# A nanobody against a Nitrosopumilus output domain-containing protein

A tyrosine marks the binding site on this target, a Nitrosopumilus output domain-containing protein from the TACK group. It sits on a largely helical surface, among aliphatic side chains bordered by charged ones. The binder is a 122-residue nanobody (VHH). All structures and effects on binding described here are a model's predictions, plausible but unmeasured.

Target sequence: MENYTVKRALVAVIIERTLNEFGKAEYREVENRLESEYGIYFTDCLENPEYFKRVIQDIYGNAHKQILEKINDYLGELREQKDYSDFIKILEHTN

Starting binder: QVQLQESGGGLVQAGGSLRLSCAASGNIGDIEAEGWYRQAPGKEREFVAGILRNGRLFYADSVKGRFTISRDNAKNTVYLQMNSLKPEDTAVYYCAVLAVYDDDGPRLHFYWGQGTQVTVSS

Backbone model:
Amino acid sequence: MENYTVKRALVAVIIERTLNEFGKAEYREVENRLESEYGIYFTDCLENPEYFKRVIQDIYGNAHKQILEKINDYLGELREQKDYSDFIKILEHTN
Amino acid sequence: QVQLQESGGGLVQAGGSLRLSCAASGNIGDIEAEGWYRQAPGKEREFVAGILRNGRLFYADSVKGRFTISRDNAKNTVYLQMNSLKPEDTAVYYCAVLAVYDDDGPRLHFYWGQGTQVTVSS
Repeated sequence: MENYTVKRALVAVIIERTLNEFGKAEYREVENRLESEYGIYFTDCLENPEYFKRVIQDIYGNAHKQILEKINDYLGELREQKDYSDFIKILEHTN
Repeated sequence: QVQLQESGGGLVQAGGSLRLSCAASGNIGDIEAEGWYRQAPGKEREFVAGILRNGRLFYADSVKGRFTISRDNAKNTVYLQMNSLKPEDTAVYYCAVLAVYDDDGPRLHFYWGQGTQVTVSS
């Protein structure tokens, strides 16, 4: 369907839009932590879901679950494609 | 809902140009991405070009440098300028829009046009 570069960009847009709903200061903190701790950006989260999950857990605590739920909901029909569904499954993994 | 109408396809000799148009109507304020896909006989549909809400552009390697995607927000229309056309570009071209559908909370949904035939003769 979409090439992988497009998928990376769309996941980044979804993350950015979701995090902005939860506060601009926290959004920038996630951005900074991804870069400082892992050397990645929002455009790298599709292939690095565990790093993204760890950062949002640290910054948002228990509220990170609401962020994951919002990302999952916002994905919508994109979830029908394996790359996106795998992404969200890793984010939702409790173990 | 978003409704899409493609136009501009046709028959052209190799090396020629065509400009495809995709006019969007309906609830068009919530579009996150717009693009073009194509499907040749006996092949899977493939991505051609896309434009995100933030203006970022994407092209398949096979069309980079020959095709240009653009958007006219005043007309709610997306264009695909196809230059230096090759027989391999022969396909049905589909406009696609990724837009927010908000029934029980916002979520992304694909909308597709009916397709327009592009035929490049050698």

Numbering is sequential along each chain and follows no antibody scheme. In the starting model, the binder's CDR3 residues Val100, Pro106 and Leu108 gather around that tyrosine, the target's Tyr74, while Leu98 covers the target's Leu10 and Leu78. The binder's Phe47 (framework) and Phe58 (CDR2) rest near the start of the target's first helix, and its Glu32 (CDR1) pairs with the target's Arg17.

Each round starts from the best design so far. Mutated residues always belong to the binder, and the contact partners named for them belong to the target.

## CDR3 and its neighbouring loops

Round 1 combines Glu32 to Pro in CDR1, Leu52 to Asn in CDR2 and Leu108 to Ile in CDR3. For predicted binding, the set is strongly detrimental and is dropped. Glu32 originally forms a salt bridge with Arg17 and a hydrogen bond with Tyr74, Leu52 grazes the first helix, and Leu108 lies against Ile14 and Tyr74. The variant cannot be placed reliably on the target. Proline removes a charge and constrains the backbone, but no single mutation can be blamed.

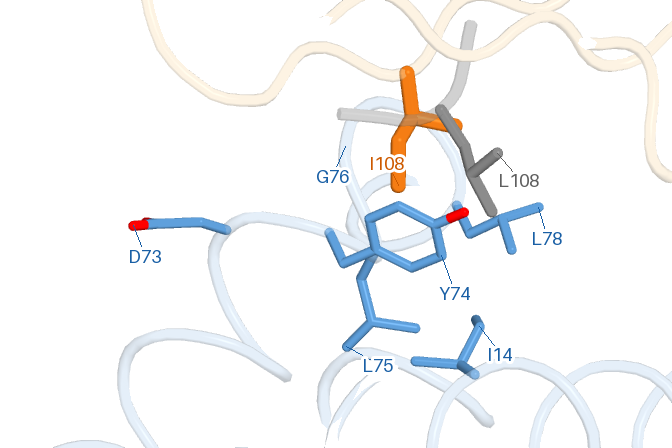
Leu108 to Ile, with the variant overlaid on the earlier pose near Ile14, Tyr74 and Leu78 (old side chain gray, new one orange, target residues blue). Here and below, any dashes link polar atoms that lie close in one sampled model; only those that persist from model to model count as bonds in the text.

Round 2 changes His109 to Ala in CDR3. Once this mutation is made, the binder is expected to grip about as tightly as the best design so far, and it is not kept. The histidine's hydrogen bond to Glu77 disappears and the pose shifts, bringing the binder's Asn54 to Glu16 and its Arg56 to Tyr41. Either the lost bond is worth little or the new contacts offset it.

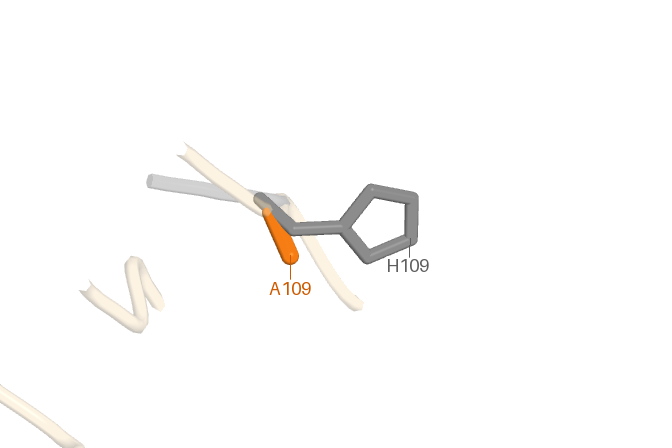
His109 to Ala, with the old binder overlaid on the new pose and no target residue near enough to draw.

Round 3 tries His109 to Tyr. Benchmarked against the best design so far, this variant ranks far lower for predicted binding and is discarded. The model finds no dependable binding arrangement. Since alanine is tolerated, the larger ring may fit poorly beside Glu77.

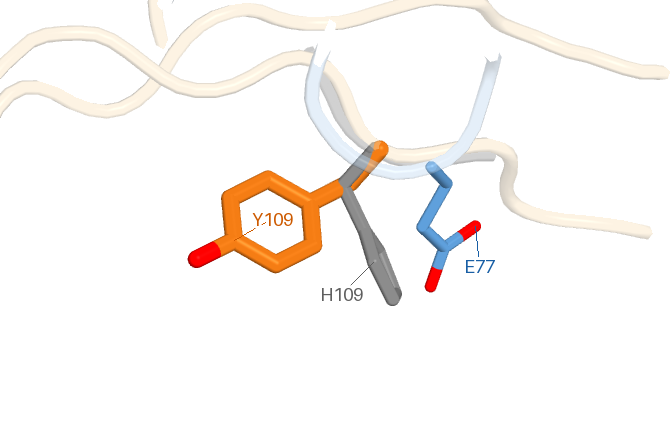
His109 to Tyr, with the variant overlaid on the earlier pose beside Glu77.

Round 4 changes the adjacent Phe110 to Tyr. With this mutation, the binder appears in the model to bind more tightly, and it becomes the best design so far. The ring still lies against Leu78, and the backbone keeps its hydrogen bond to Glu77. The added hydroxyl reaches Glu2 and Gln81, and these new hydrogen bonds probably explain the gain.

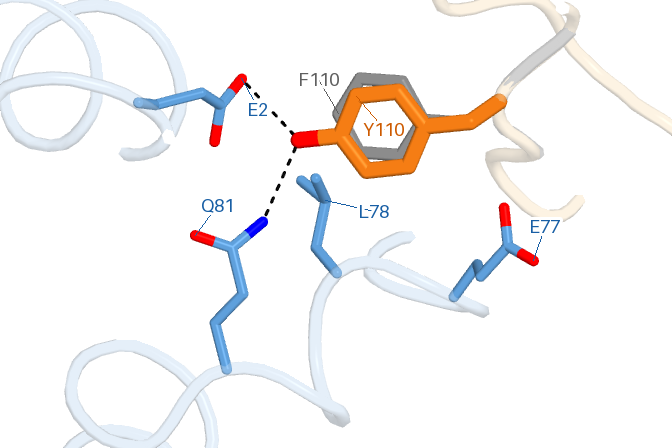
Phe110 to Tyr, shown with Glu2, Glu77, Leu78 and Gln81.

Round 5 combines Ala33 to Ile in CDR1 with Val100 to Leu and Leu108 to Ile in CDR3. The variant's predicted affinity rises above that of the best design so far, and all three are carried forward. Ala33 only brushes Leu10, whereas Ile33 covers Ala9 and Val13. Val100 by now hardly reaches Tyr74, but Leu100 fits among Val13, Ile14, Arg17 and Tyr74 and makes a backbone hydrogen bond to Arg17. Ile108 gives up the leucine's backbone bonds to Tyr74 and Glu77 and settles against Leu10 and Leu78.

The pose also shifts, and the binder's Glu32 loses its hydrogen bond to Tyr74 while meeting Val13. Fuller burial of the nonpolar helix face is a likely reason for the gain, though the credit belongs to the set.

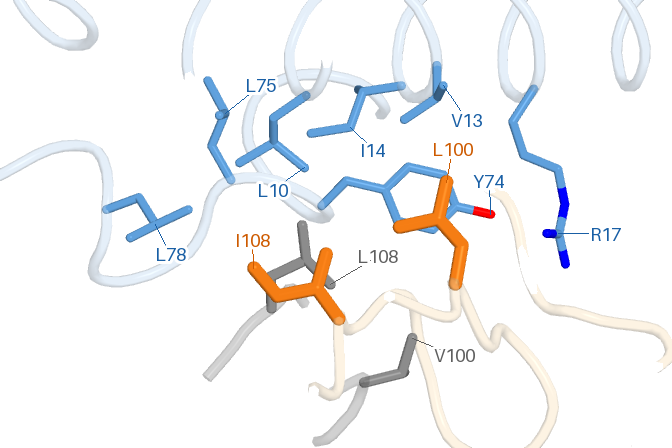
Leu108 to Ile and Val100 to Leu, shown with Leu10, Val13, Ile14, Arg17, Tyr74 and Leu78.

Round 6 changes Tyr110 to Glu. As far as predicted binding goes, this is detrimental, and tyrosine stays. In the current pose the ring rests on Met1. Glutamate keeps that contact and bonds to the Met1 backbone, but the binder's Ile33 and Leu52 slip off Val13. That rearrangement, or an acid placed near the target's Glu2, may account for the loss.

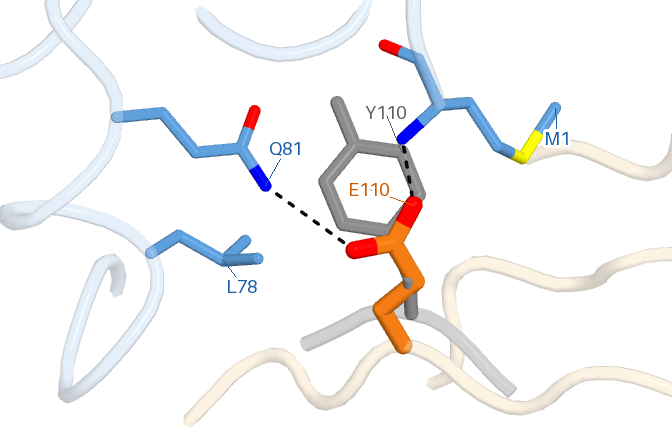
Tyr110 to Glu, with the old binder overlaid on the new pose near Met1, Leu78 and Gln81.

## The CDR2 flank and the middle of CDR3

Round 7 combines Arg56 to Asn in CDR2 with Tyr101 to Leu and Asp102 to Ser in CDR3. Once these are made, the binder is expected to grip far more loosely than the best design so far, so none is kept. Arg56 touches Tyr41 and hydrogen-bonds to Thr43, while asparagine holds neither. Position 101 is marginal before and after. Ser102 loses the aspartate's salt bridge to Lys70, and the binder's Asp30 loses one to Arg17. Weaker charge pairing is a plausible cause, but the mutations are not separated.

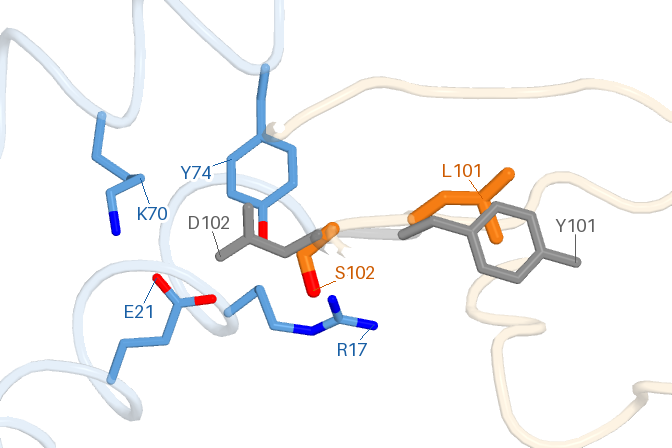
Asp102 to Ser and Tyr101 to Leu, shown with Arg17, Glu21, Lys70 and Tyr74.

Round 8 changes Arg56 to Gly alone. Against the best design so far, it ranks about equally for predicted binding and is not adopted. The contacts with Tyr41 and Thr43 vanish at no evident cost, which suggests that their loss does not explain round 7.

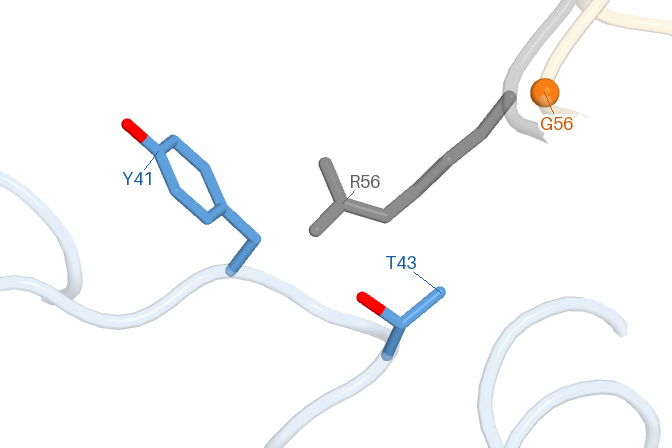
Arg56 to Gly, shown with Tyr41 and Thr43.

Round 9 changes Phe58 to Tyr in CDR2. With this mutation, the binder appears in the model to bind less tightly, and phenylalanine stays. Phe58 spans Thr5, Val6 and Ala9, whereas tyrosine loses Val6 and gains no hydrogen bond. The same substitution helps at position 110, probably because the hydroxyl finds partners there.

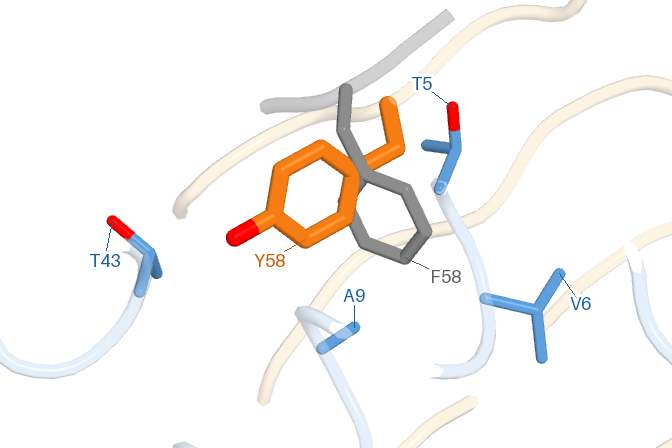
Phe58 to Tyr, shown with Thr5, Val6, Ala9 and Thr43.

Round 10 changes Pro106 to Arg in CDR3. Predicted affinity sinks far below that of the best design so far, and the mutation is dropped. Proline nestles against Lys70, Asp73 and Tyr74, while the arginine variant yields no trustworthy pose. The compact ring may both shape the loop and fit a space that a long cation beside Lys70 cannot.

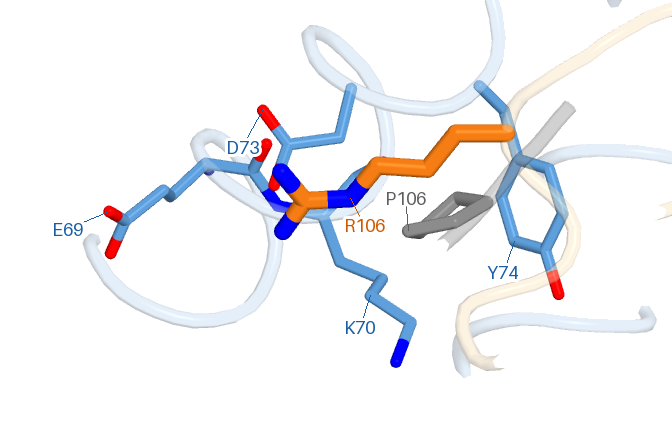
Pro106 to Arg, with the variant overlaid on the earlier pose near Glu69, Lys70, Asp73 and Tyr74.

Round 11 changes Leu52 to Arg in CDR2. For predicted binding this is beneficial, and the variant becomes the best design so far. Arginine keeps the leucine's contact with Val13 and adds a salt bridge to Glu16. Its nonpolar stem and charged tip seem well suited to this border between hydrophobic and acidic surface.

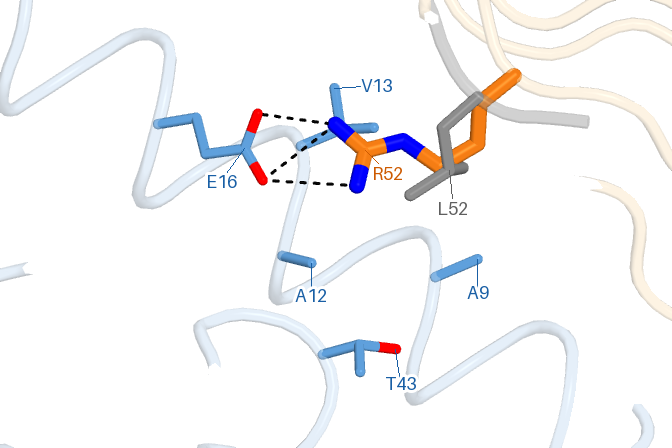
Leu52 to Arg, shown with Ala9, Ala12, Val13 and Glu16.

## Loop positions across the binding face

Round 12 combines Glu34 to Thr in CDR1 with Asp104 to Pro and Tyr110 to Glu in CDR3. Once these are made, the binder is expected to grip about as tightly as the best design so far, and they are left out. Positions 34 and 104 have no lasting contact in either form. Glu110 loses the hydrogen bond that tyrosine makes to Glu2 in this design, while the binder's Asp102 gains bonds to Arg17 and Tyr74. These may offset the penalty seen in round 6, although the background also differs.

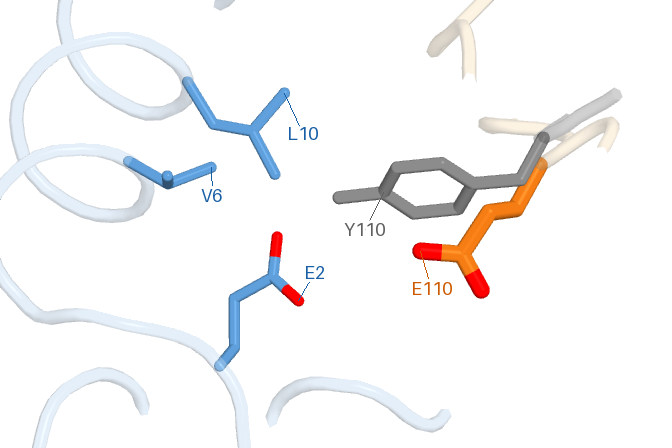
Tyr110 to Glu, shown with Glu2, Val6 and Leu10.

Round 13 changes Asn54 to Tyr in CDR2. Benchmarked against the best design so far, it ranks lower for predicted binding and is discarded. Asparagine only skims Glu16, and tyrosine finds no stable partner. So small a change in contacts does not explain the decline.

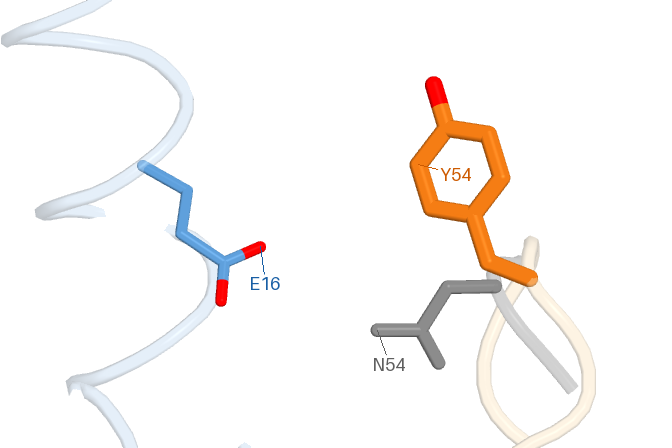
Asn54 to Tyr, shown with Glu16.

Round 14 combines Gly29 to Ser and Glu32 to Asp in CDR1 with Asp102 to Ser in CDR3. With these, the binder appears in the model to bind less tightly, and none is kept. Position 29 stays clear of the target, and Asp32 preserves the glutamate's Val13 contact and Arg17 salt bridge. Ser102 again forfeits the bridge to Lys70, and the binder's Pro106 also parts from that lysine. This points toward position 102 without isolating it.

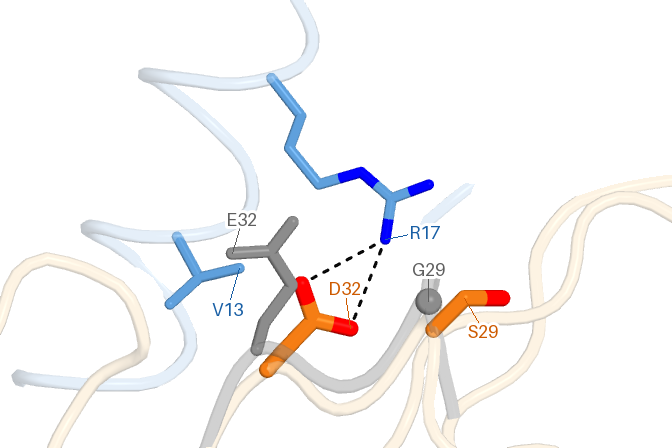
Glu32 to Asp and Gly29 to Ser, shown with Val13 and Arg17.

Round 15 changes Ile28 to Thr in CDR1. Predicted affinity stays about level with that of the best design so far, which is retained. Neither residue engages the target, so the added polarity probably has little to act on.

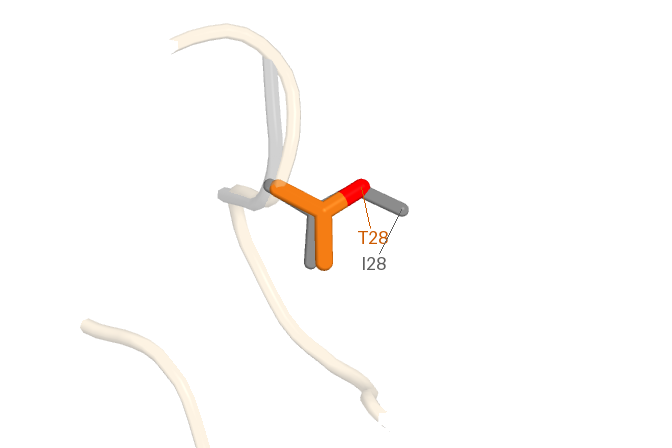
Ile28 to Thr, with no target residue near enough to draw.

Round 16 changes Asp103 to Ser in CDR3. As far as predicted binding goes, this is neutral, and it is not adopted. Unlike the neighbouring Asp102, this aspartate has no consistent partner, and serine gains none.

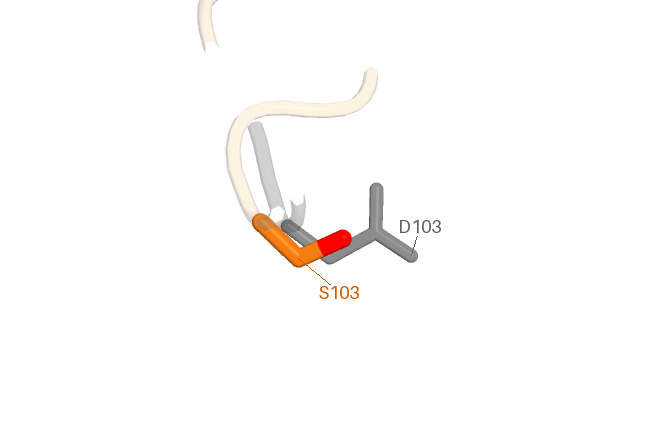
Asp103 to Ser, with no target residue close enough to show.

Round 17 changes Ile108 to Val in CDR3. Once this is made, the expected grip is about as tight as that of the best design so far, and isoleucine stays. Valine loses touch with Tyr74 but still covers Leu10 and Leu78, suggesting that these leucines are the more important partners.

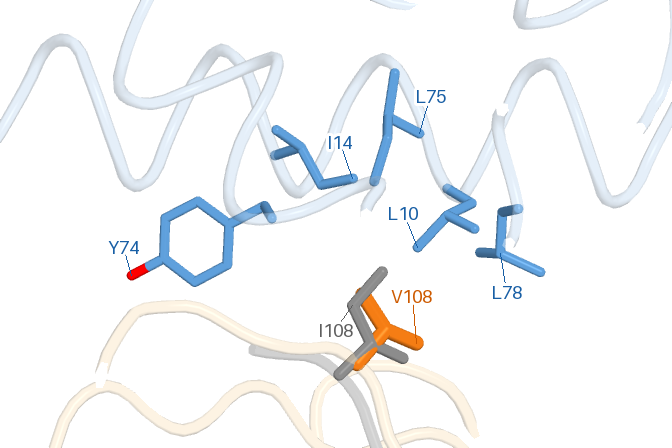
Ile108 to Val, shown with Leu10, Ile14, Tyr74 and Leu78.

Round 18 changes Asp102 to Leu alone. Against the best design so far, it ranks far lower for predicted binding and is dropped. Leucine rests on Arg17 and Tyr74 but cannot pair with Lys70. The binder's Leu100 also leaves Val13 and Ile14, and its Pro106 leaves Lys70. Together with both serine variants, this suggests that the aspartate helps hold CDR3 in place, despite lying near the like-charged Glu21.

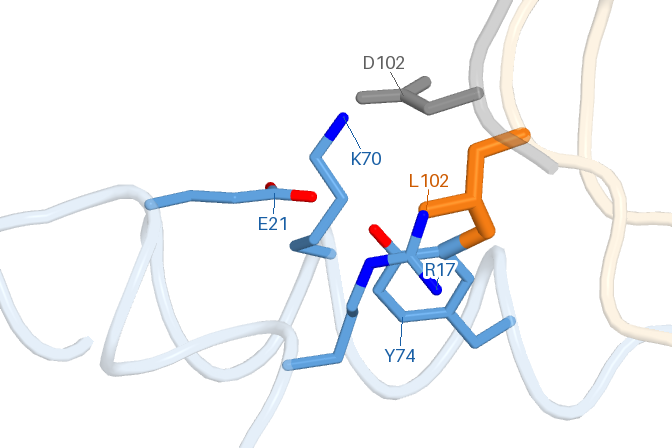
Asp102 to Leu, shown with Arg17, Glu21, Lys70 and Tyr74.

Round 19 changes His109 to Glu. With this mutation, the binder appears in the model to bind about as tightly, and it is not kept. In this pose neither residue holds on to the target. The binder's Tyr110 loses its hydrogen bond to Glu2 without a clear penalty, so that bond alone may contribute little.

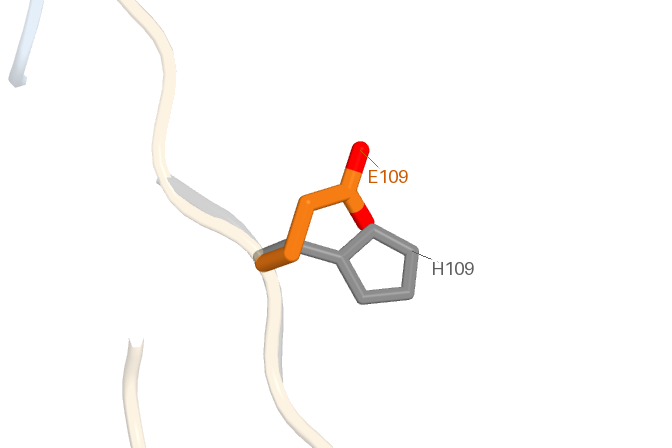
His109 to Glu, with no target residue near enough to draw.

## What this target wants from a binder

The best design overall comes from round 11 and carries Ala33 to Ile, Leu52 to Arg, Val100 to Leu, Leu108 to Ile and Phe110 to Tyr. Its interface is modelled with confidence, and its predicted binding is far better than that of the starting design.

Final binder: QVQLQESGGGLVQAGGSLRLSCAASGNIGDIEIEGWYRQAPGKEREFVAGIRRNGRLFYADSVKGRFTISRDNAKNTVYLQMNSLKPEDTAVYYCAVLALYDDDGPRIHYYWGQGTQVTVSS

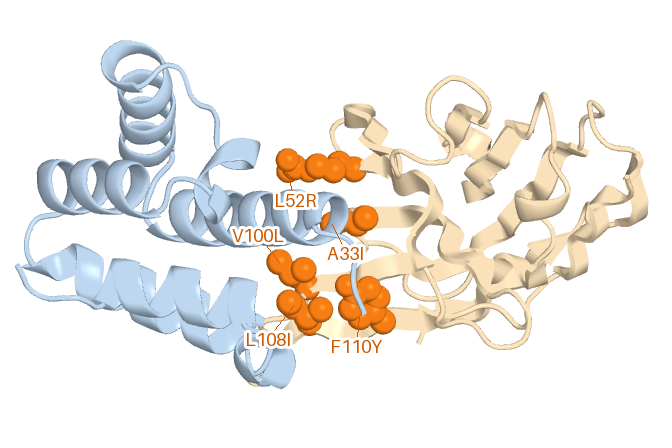
The whole final complex, with the target pale blue, the binder pale orange and the side chains that differ from the start as orange spheres.

The predictions favor nonpolar cover over the target's Ala9, Leu10, Val13, Ile14, Tyr74 and Leu78. The binder supplies it through Ile33, Leu98, Leu100 and Ile108, with valine also acceptable at 108. Compact Pro106 fits beside the target's Tyr74, and Phe47 and Phe58 cover its Val6, although positions 47 and 98 are untested.

Around this core, the predictions favor complementary charges: the binder's Arg52 against Glu16, its Asp102 against Lys70 and an acid at position 32 against Arg17. Tyrosine is preferred at binder position 110, near the target's N-terminus, while positions 28, 56 and 103 tolerate the smaller residues tried.

The predictions argue against removing the acid at binder position 102, replacing Pro106 with arginine, or putting tyrosine at 54, 58 or 109. Glutamate at 110 offers no advantage, and the combination of Pro32, Asn52 and Ile108 is best avoided.